# Editing a nanobody against a bacterial deaminase domain protein

The target was a bacterial CMP/dCMP-type deaminase domain-containing protein.

Target sequence: MRSSWKELLKVAYEESTNSPDPSTQNAALLIDDGSIILAAINEFPVGVLYTEERWERPLKYQFVEHAERNLIYKAAKQGIATDGLTMVSPWAPCTNCARAIIQAGIKCLVRHKDAEKRSPEFWAEEIRVANQQLKEAGVEVLDYHGKIGGPEVRHSGQIWSP

Starting nanobody, numbered sequentially along the chain: QVQLVESGGGLVQAGGSLRLSCAASRRTINKYNVAWFRQAPGKEREFVAKILKTAGFTTYGDSVKGRFTISRDNAEYLVYLQMDSLKPEDTAVYYCAAAKSIFSTRDLAELDYWGQGTQVTVSS

In silico complex, binder last:
């Protein structure tokens, strides 16, 4: 059974509320023929100790695994093939995640354009490079425009209703 | 601590139908992604169906697609498994399981809570 991209993004936002990140919560879903077969959030890798210090800048950038990369490695750990599948993740990927998406063979990435518009300007160049990588590799990027109607989430320490 | 309780199991003839129900303590089942698993004697626990708490997305095991339907009744705080066109090989103990996070059907450790199970017996 296939569901609309809006509904899938709503599920992703709901899942992202499980992220312990005090500033930005994200999730990624792996979709196979309309079914959500795997999910991941941005968090420390399994077994890496959570401390408040490690969630503070700049140290958090060394410890946190982004939802997109976390999803791909979770799939690898569980023996789930990602080639040709769709990823749903609201926020525009960084360059590291874009490369992971490409190398995992993800055919389609569904994003929420309203989330991207909220990204701080200092991320703009990295997002542009990531988008170029995705385009060159032939990953189909689907940007949903508009309100999702899901739960409140954190972005840059602020609450937002996507 | 959440307790899951299954009901509706029993004896049914092949070709028949049965509906299982799952409830969570304190009427909290709506807060969870829910799955049904089953285990026949001498076999490993097998995924049957799951339903997410958000938007009602469902996934089915290959052996039950087209015959079983998982659904939620949020008003009654129940999750159902409607089993149609039952076969003797559907005979098993059926377990309800739940988690706050979206879980993979390949990693049972991702399920936070399990019920005690209800027996379904399909006679030929």
């Amino acid at each position: 059974m296939r569901s609309s991209w809006k509904e899938l993004l709503k599920v992703a936002y709901e899942e992202s509320t499980n992220s312990p990140d005090p500033s930005t919560q994200n999730a990624a879903l792996l979709i196979d023929d309309g079914s959500i077969i795997l999910a991941a959030i941005n968090e420390f890798p399994v077994g890496v100790l959570y401390t408040e210090e490690r969630w503070e800048r700049p140290l958090k950038y060394q410890f946190v695994e982004h939802a997109e990369r976390n999803l791909i490695y979770k799939a690898a750990k569980q023996g789930i093939a990602t080639d040709g599948l769709t990823m749903v993740s609201p926020w525009a990927p960084c360059t590291n995640c874009a490369r992971a998406i490409i190398q995992a063979g993800i055919k389609c990435l569904v994003r929420h354009k309203d989330a991207e518009k909220r990204s701080p300007e200092f991320w703009a160049e990295e997002i542009r490079v990531a988008n170029q990588q995705l385009k060159e590799a032939g990953v189909e990027v689907l940007d949903y425009h508009g309100k999702i109607g899901g739960p409140e989430v954190r972005h840059s320490g602020q609450i937002w209703s996507p | 601590q959440v307790q899951l309780v299954e009901s509706g199991g029993g004896l049914v003839q092949a070709g028949g139908s049965l509906r299982l129900s799952c409830a969570a303590s304190r009427r909290t089942i709506n807060k969870y992604n829910v799955a049904w698993f089953r285990q026949a004697p001498g076999k490993e626990r097998e995924f049957v169906a799951k339903i997410l708490k958000t938007a009602g997305f469902t996934t089915y095991g290959d052996s039950v697609k087209g015959r079983f339907t998982i659904s939620r009744d949020n008003a009654e705080y129940l999750v159902y498994l409607q089993m149609d066109s039952l076969k003797p090989e559907d005979t098993a103990v059926y377990y309800c399981a739940a988690a706050k996070s979206i879980f993979s059907t390949r990693d049972l450790a991702e399920l936070d809570y399990w019920g005690q199970g209800t027996q379904v017996t399909v006679s030929s």

All structures and binding changes described here came from a computational model, and none was observed experimentally.

## 1. I102K

With I102K in the binder's CDR3, predicted affinity was far lower than for the starting design. I102 had lain against target E15, I36 and A39, and its backbone had donated a hydrogen bond to E15. With lysine there, the model could not place the binder reliably. A positive charge might seem to suit E15, but I36 and A39 offer a nonpolar surface, where a charged group would probably pay heavily for shedding its water.

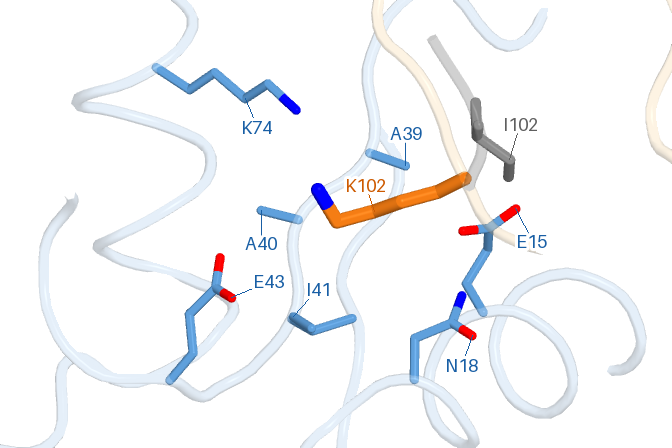
I102K is shown near target E15, A39, I41 and E43, with the old side chain gray, the new one orange and target residues blue. These views use one predicted model apiece and draw its polar contacts as dashes; the text goes by what most predictions agree on, which may be fewer bonds.

## 2. L52K

The CDR2 edit L52K was predicted to bind much more weakly than the starting design. Binder L52 had rested on target I36, the same strand residue that I102 reached from CDR3. The lysine variant had no dependable docked structure, so its contacts could not be read. It seems likely that I36 needs a hydrophobic partner here.

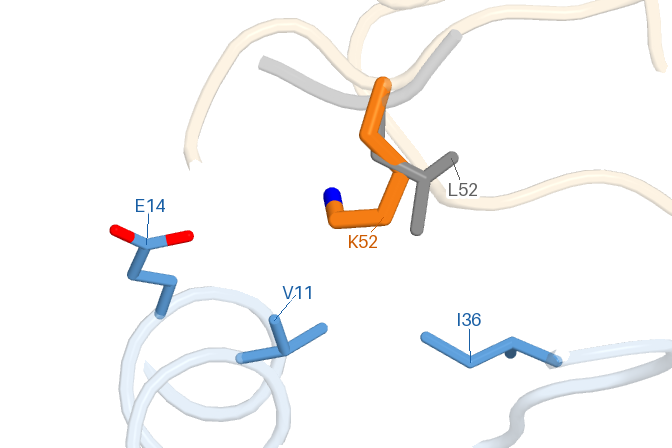
L52K is shown with target V11, E14 and I36.

## 3. S101L/I102L

S101L/I102L scored far below the starting design. Binder S101 had only grazed target E15 and N18, while I102 had made the nonpolar contacts described above. After both changes, the binding geometry was uncertain. Leucine is as hydrophobic as isoleucine but branches farther from the backbone, so it may have fitted poorly at 102. Leucine at 101 may equally have disliked its polar neighbours, and this variant could not separate the two effects.

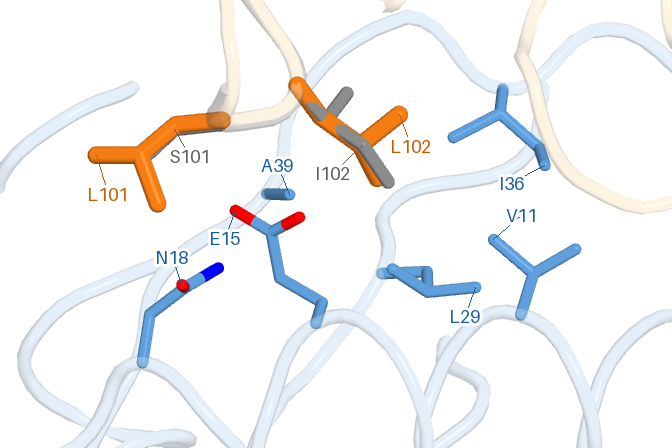
S101L/I102L is shown with target E15, N18, I36 and A39.

## 4. I102T

Predicted binding was sharply reduced by I102T, and again no trustworthy complex emerged. Threonine keeps isoleucine's branch at the beta carbon, but is shorter and carries a hydroxyl. It would probably cover target I36 and A39 less well. Taken together, the variants at 102 suggested a need for hydrophobic bulk, and perhaps for isoleucine's particular shape.

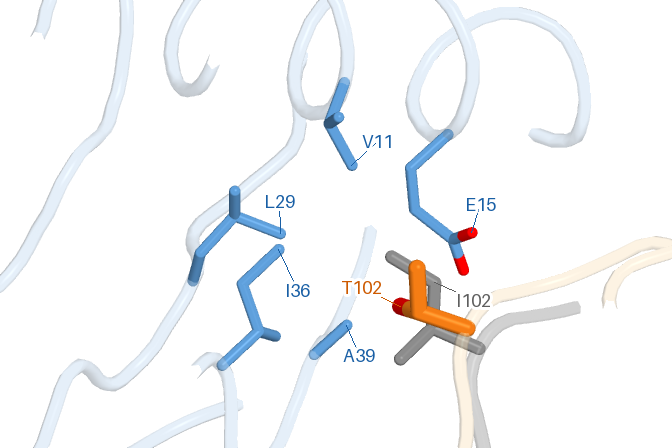
I102T is shown with target V11, E15, I36 and A39.

## 5. T58P/R106S

The pair T58P/R106S was greatly inferior to the starting design by the score. In the binder's CDR2, T58 had brushed target S35, whereas proline made no consistent contact. In CDR3, R106 had hydrogen-bonded to the backbone of target G79 and leaned on I80, whereas serine only skimmed Q78 and I80. Losing arginine's reach toward this target loop was a plausible cause. However, proline also restricts the backbone and removes an amide hydrogen, so either edit could have contributed.

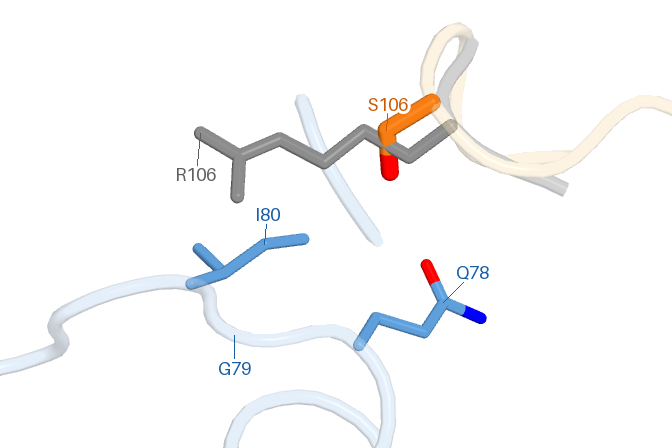
R106S is shown with target Q78, G79 and I80.

## 6. K100T

K100T left predicted binding essentially unchanged. Binder K100, in CDR3, had made only glancing contact with target E15 and N18, and threonine kept a faint touch on N18. The lysine had formed no salt bridge despite the nearby glutamate, which may explain why its charge was dispensable. The edit was not kept.

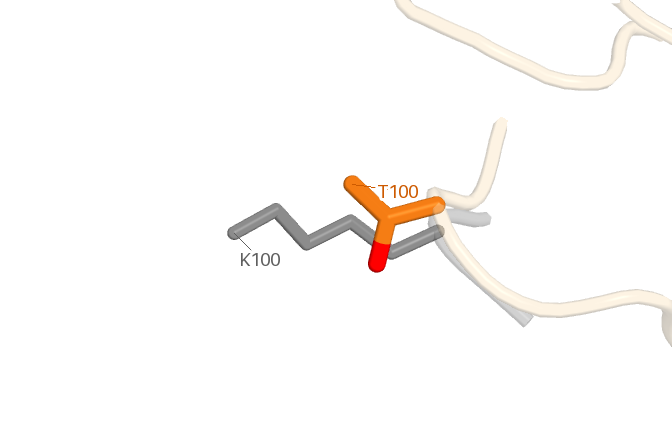
K100T is shown with no target residue close enough to be drawn.

## 7. E110L

The E110L variant was predicted to bind more weakly than the starting design. Binder E110, in CDR3, had formed a salt bridge with K74 on a target helix. Leucine remained marginally in contact with K74 but could not pair with its charge. The lost ion pair was the simplest explanation.

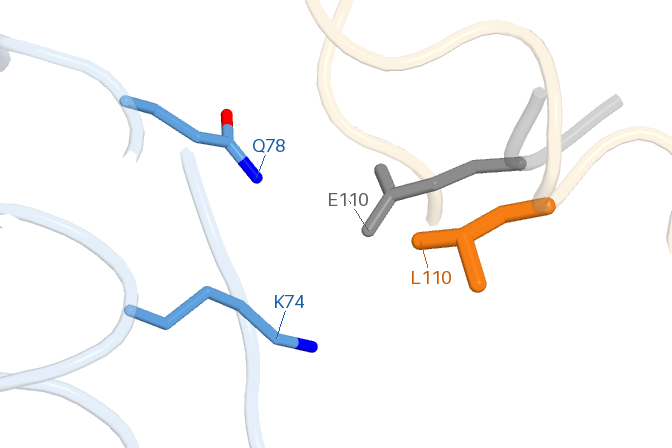
E110L is shown with target K74 and Q78.

## 8. F57D

For F57D, predicted affinity was much lower than at the start. The ring of binder F57, in CDR2, had spanned target E7, L8 and V11 on a helix and I36 on a strand. With aspartate, the model found no convincing way to dock the binder. A short, charged side chain would leave that largely hydrophobic patch uncovered, and might also be repelled by E7.

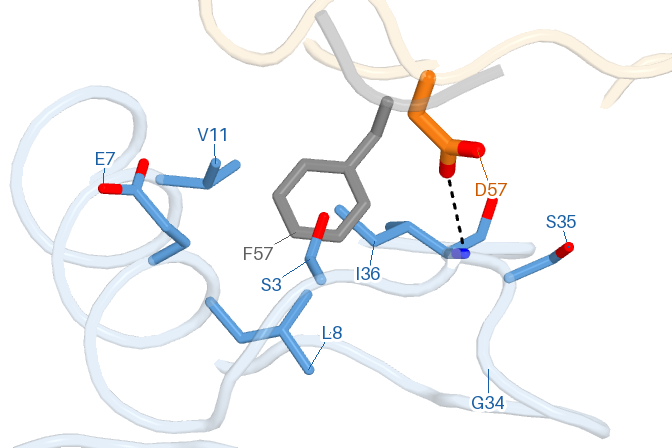
F57D is shown with target E7, L8, V11 and I36.

## 9. T59F

T59F scored below the starting design. Binder T59, in CDR2, had lightly touched target S35 and I36. Phenylalanine made fuller contact with S35 but no longer reached I36, and elsewhere binder T54 lost its contact with target K10. The ring may have nudged CDR2 out of position, for little return from a small polar residue such as serine.

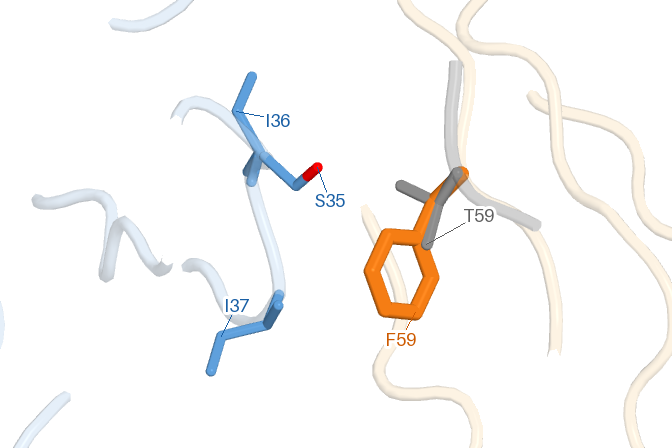
T59F is shown with target S35, I36 and I37.

## 10. F57K

Predicted binding was reduced with F57K. In place of the ring's broad contact with target E7, L8, V11 and I36, lysine formed a hydrogen bond to S3 and a salt bridge with E7. Binder K50 also lost its hydrogen bond to the backbone of target I36, and binder T54 came away from target K10.

The penalty was smaller than with aspartate, plausibly because lysine complemented E7. Still, neither charged residue appeared able to replace the hydrophobic cover. The starting design remained the running best.

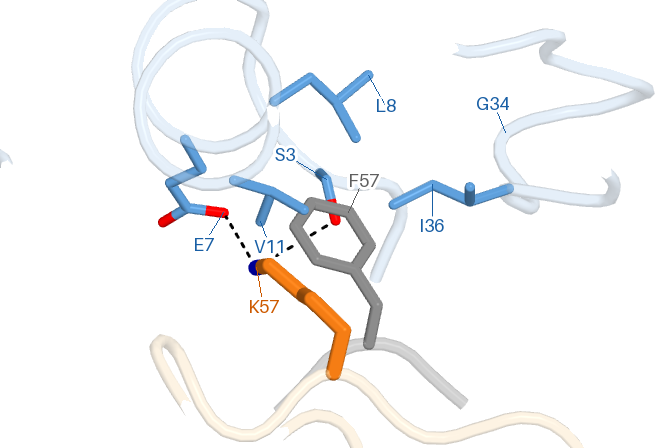
F57K is shown with target S3, E7, L8, V11 and I36.

## 11. A55L/D107S

A55L/D107S was predicted to bind more tightly than the starting design. In the binder's CDR2, A55 had just reached target V11, while leucine settled against E7, whose side chain has a nonpolar stretch below its carboxylate. In CDR3, both aspartate and serine at 107 made only slight contact with target Q78.

The added contact at 55 was the more visible change, but removing a charge at 107 could also have mattered, and neither edit was tested alone. Both were carried forward in the new running best.

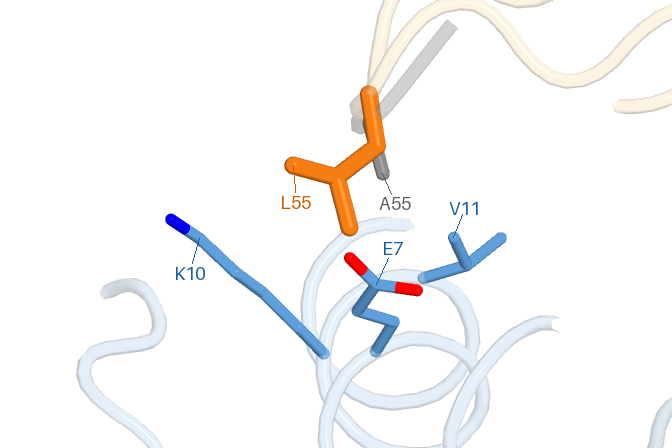
A55L is shown with target E7, K10 and V11.

## 12. R106W

By the score, R106W was inferior to the running best. In that design, binder R106 had hydrogen-bonded to the backbones of target Q78 and G79 and lain alongside I80. Tryptophan kept the I80 contact and added I37, but made neither hydrogen bond. Arginine's guanidinium group is well suited to backbone carbonyls, and extra hydrophobic contact apparently did not compensate for it. This agreed with the serine variant, which had also lacked such bonding.

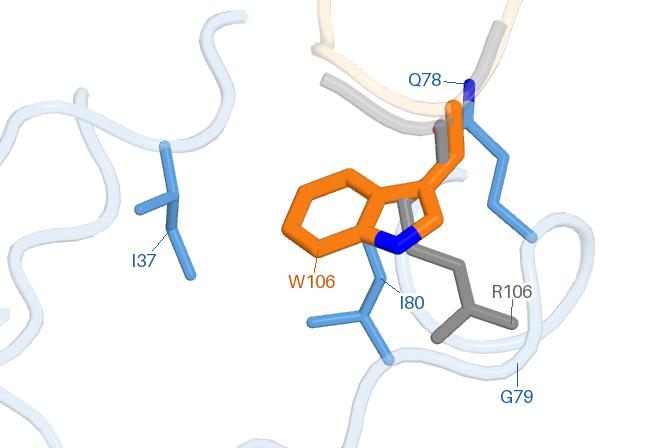
R106W is shown with target I37, Q78, G79 and I80.

## 13. L55Y

With L55Y, predicted affinity was lower than for the running best. Tyrosine retained leucine's contact with target E7 and also reached K10, but neighbouring binder T54 lost its own contact with K10. The larger ring may have displaced an existing interaction, leaving no net gain along the helix.

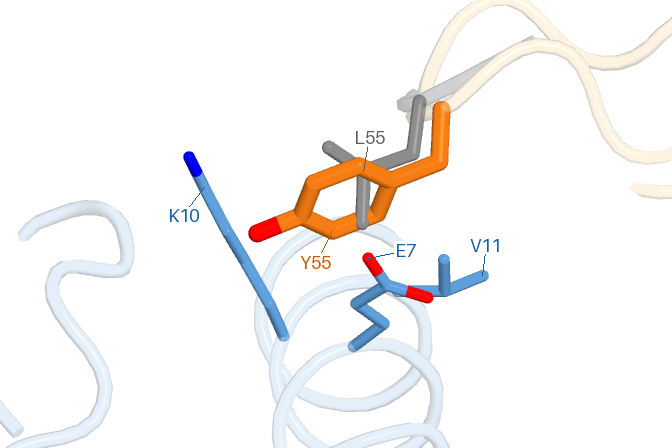
L55Y is shown with target E7, K10 and V11.

## 14. S104T/S107D

S104T/S107D scored far below the running best. Binder S104, in CDR3, had hydrogen-bonded to target Q78. Threonine preserved that bond and added close contact with L38 and Q78, while the restored aspartate at 107 pressed more closely on Q78 than serine had. Meanwhile, binder K50 lost its hydrogen bond to the backbone of target I36.

Crowding near Q78 might have shifted the binder enough to disturb CDR2. The contacts did not clearly account for so large a drop, however, and it could not be assigned to either edit.

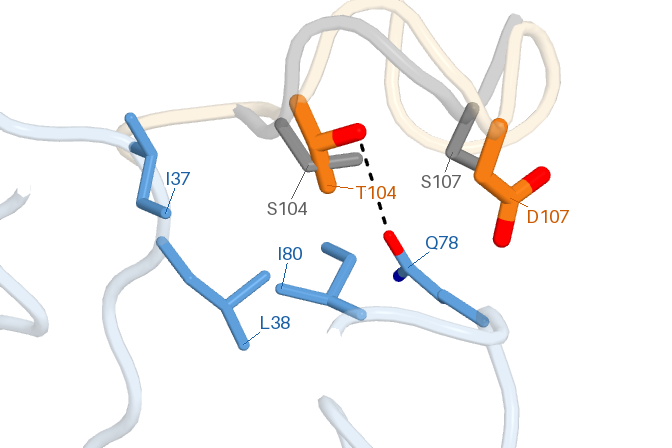
S104T/S107D is shown with target I37, L38, Q78 and I80.

## 15. L55I

The L55I variant was predicted to bind far more weakly than the running best. Isoleucine kept leucine's contact with target E7 and added V11, while distant binder R106 lost its hydrogen bond to the backbone of target Q78. These modest changes did not explain the size of the loss. Branching next to the backbone may have strained the CDR2 turn. Along with the tyrosine result, this suggested that side-chain shape mattered more at 55 than extra contact.

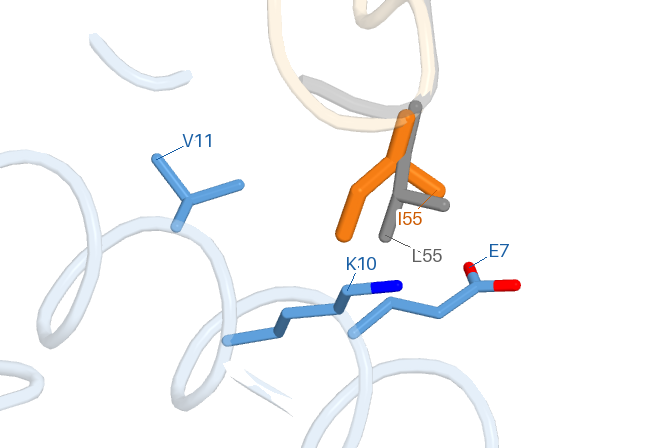
L55I is shown with target E7, K10 and V11.

## 16. S107R

S107R reduced predicted binding relative to the running best. Binder S107 had hardly engaged target Q78. Arginine lay more fully against it, but brought a positive charge close to target K77, and repulsion probably outweighed the added contact. A small neutral residue appeared to suit this position, although the evidence against aspartate came only from paired edits.

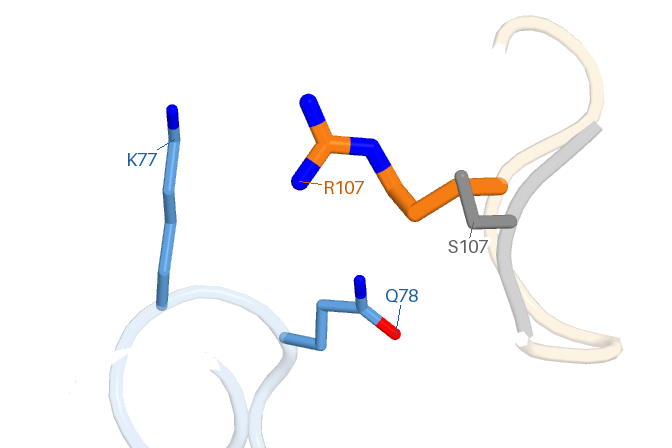
S107R is shown with target K77 and Q78.

## 17. S101R

Predicted affinity was higher with S101R. In the running best, binder S101 had hydrogen-bonded to target N18. Arginine instead lay along N18 and I41 and formed salt bridges with E15 and E43. There were apparent costs, since it approached the like charge of target K74 and binder I102 lost contact with target I36.

Reaching the acidic residues probably outweighed those costs. Leucine, tried here earlier alongside I102L, could not have made such ion pairs. S101R joined the running best.

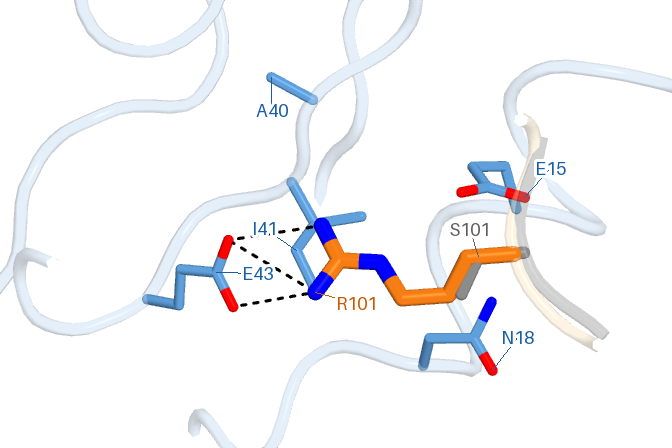
S101R is shown with target E15, N18, I41 and E43.

## 18. T105D

Predicted binding was improved by T105D, compared with the running best. Neither threonine nor aspartate at this CDR3 position made a lasting contact with the target. Elsewhere, binder I102 regained target I36, and binder R101 lost its salt bridge with target E15 while keeping the one with E43. Direct contacts did not explain the gain, which may have come from a change in the loop's conformation or overall charge. The edit was kept.

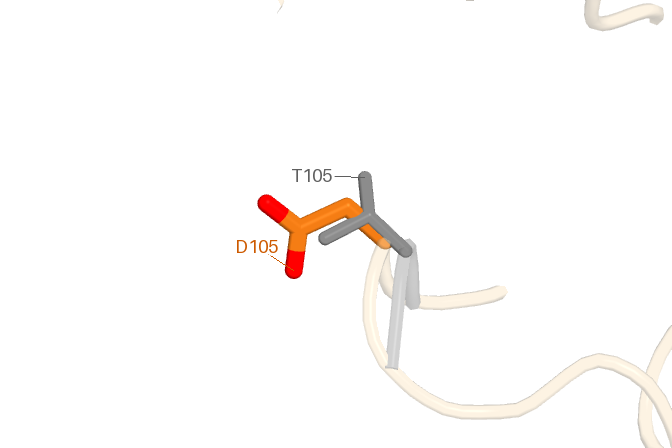
T105D is shown with no target residue close enough to be drawn.

## The final design

The best design overall carried A55L/S101R/T105D/D107S. It scored far above the starting nanobody, and its interface was modelled with confidence.

Final sequence: QVQLVESGGGLVQAGGSLRLSCAASRRTINKYNVAWFRQAPGKEREFVAKILKTLGFTTYGDSVKGRFTISRDNAEYLVYLQMDSLKPEDTAVYYCAAAKRIFSDRSLAELDYWGQGTQVTVSS

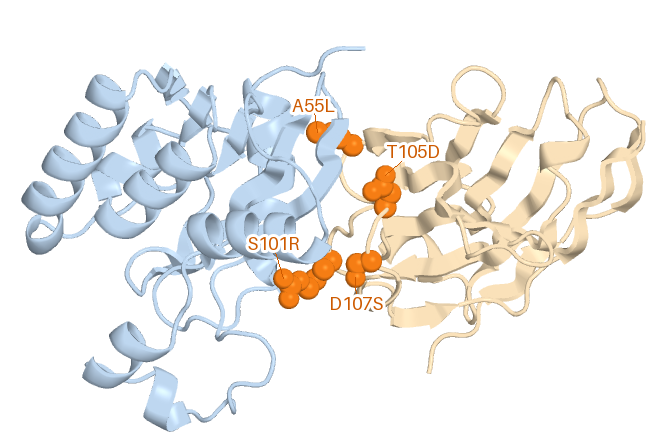
The whole final complex is shown with the target pale blue, the binder pale orange and the side chains that differ from the start as orange spheres.

## What this target wants from a binder

The predictions favored hydrophobic cover over target L8, V11, I36 and A39, supplied by binder L52, F57 and I102. Charged replacements were unfavorable at all of these positions, as was the smaller, polar threonine at 102. Beside them, leucine at 55 met target E7 and K10 and was preferred to tyrosine or isoleucine. Binder T54 lay against target V11 and E14, and binder K50 bonded to the backbone of target I36.

Around this core, the model favored well-matched polar groups. These were arginine at 101 for target E43, arginine at 106 for the backbone of target Q78 and G79, and glutamate at 110 for target K74 and Q78. Serine at 104 also bonded to target Q78. Serine at 107 and aspartate at 105 completed the preferred loop, the latter apparently acting indirectly, while position 100 tolerated threonine.

The predictions argued against charge on the hydrophobic patch, a positive side chain at 107 beside target K77, a bulky ring at 59, and trading the polar interactions at 106 or 110 for hydrophobic side chains. Added contact often accompanied weaker predicted binding when an existing interaction was lost, so an edit was best judged across the whole interface.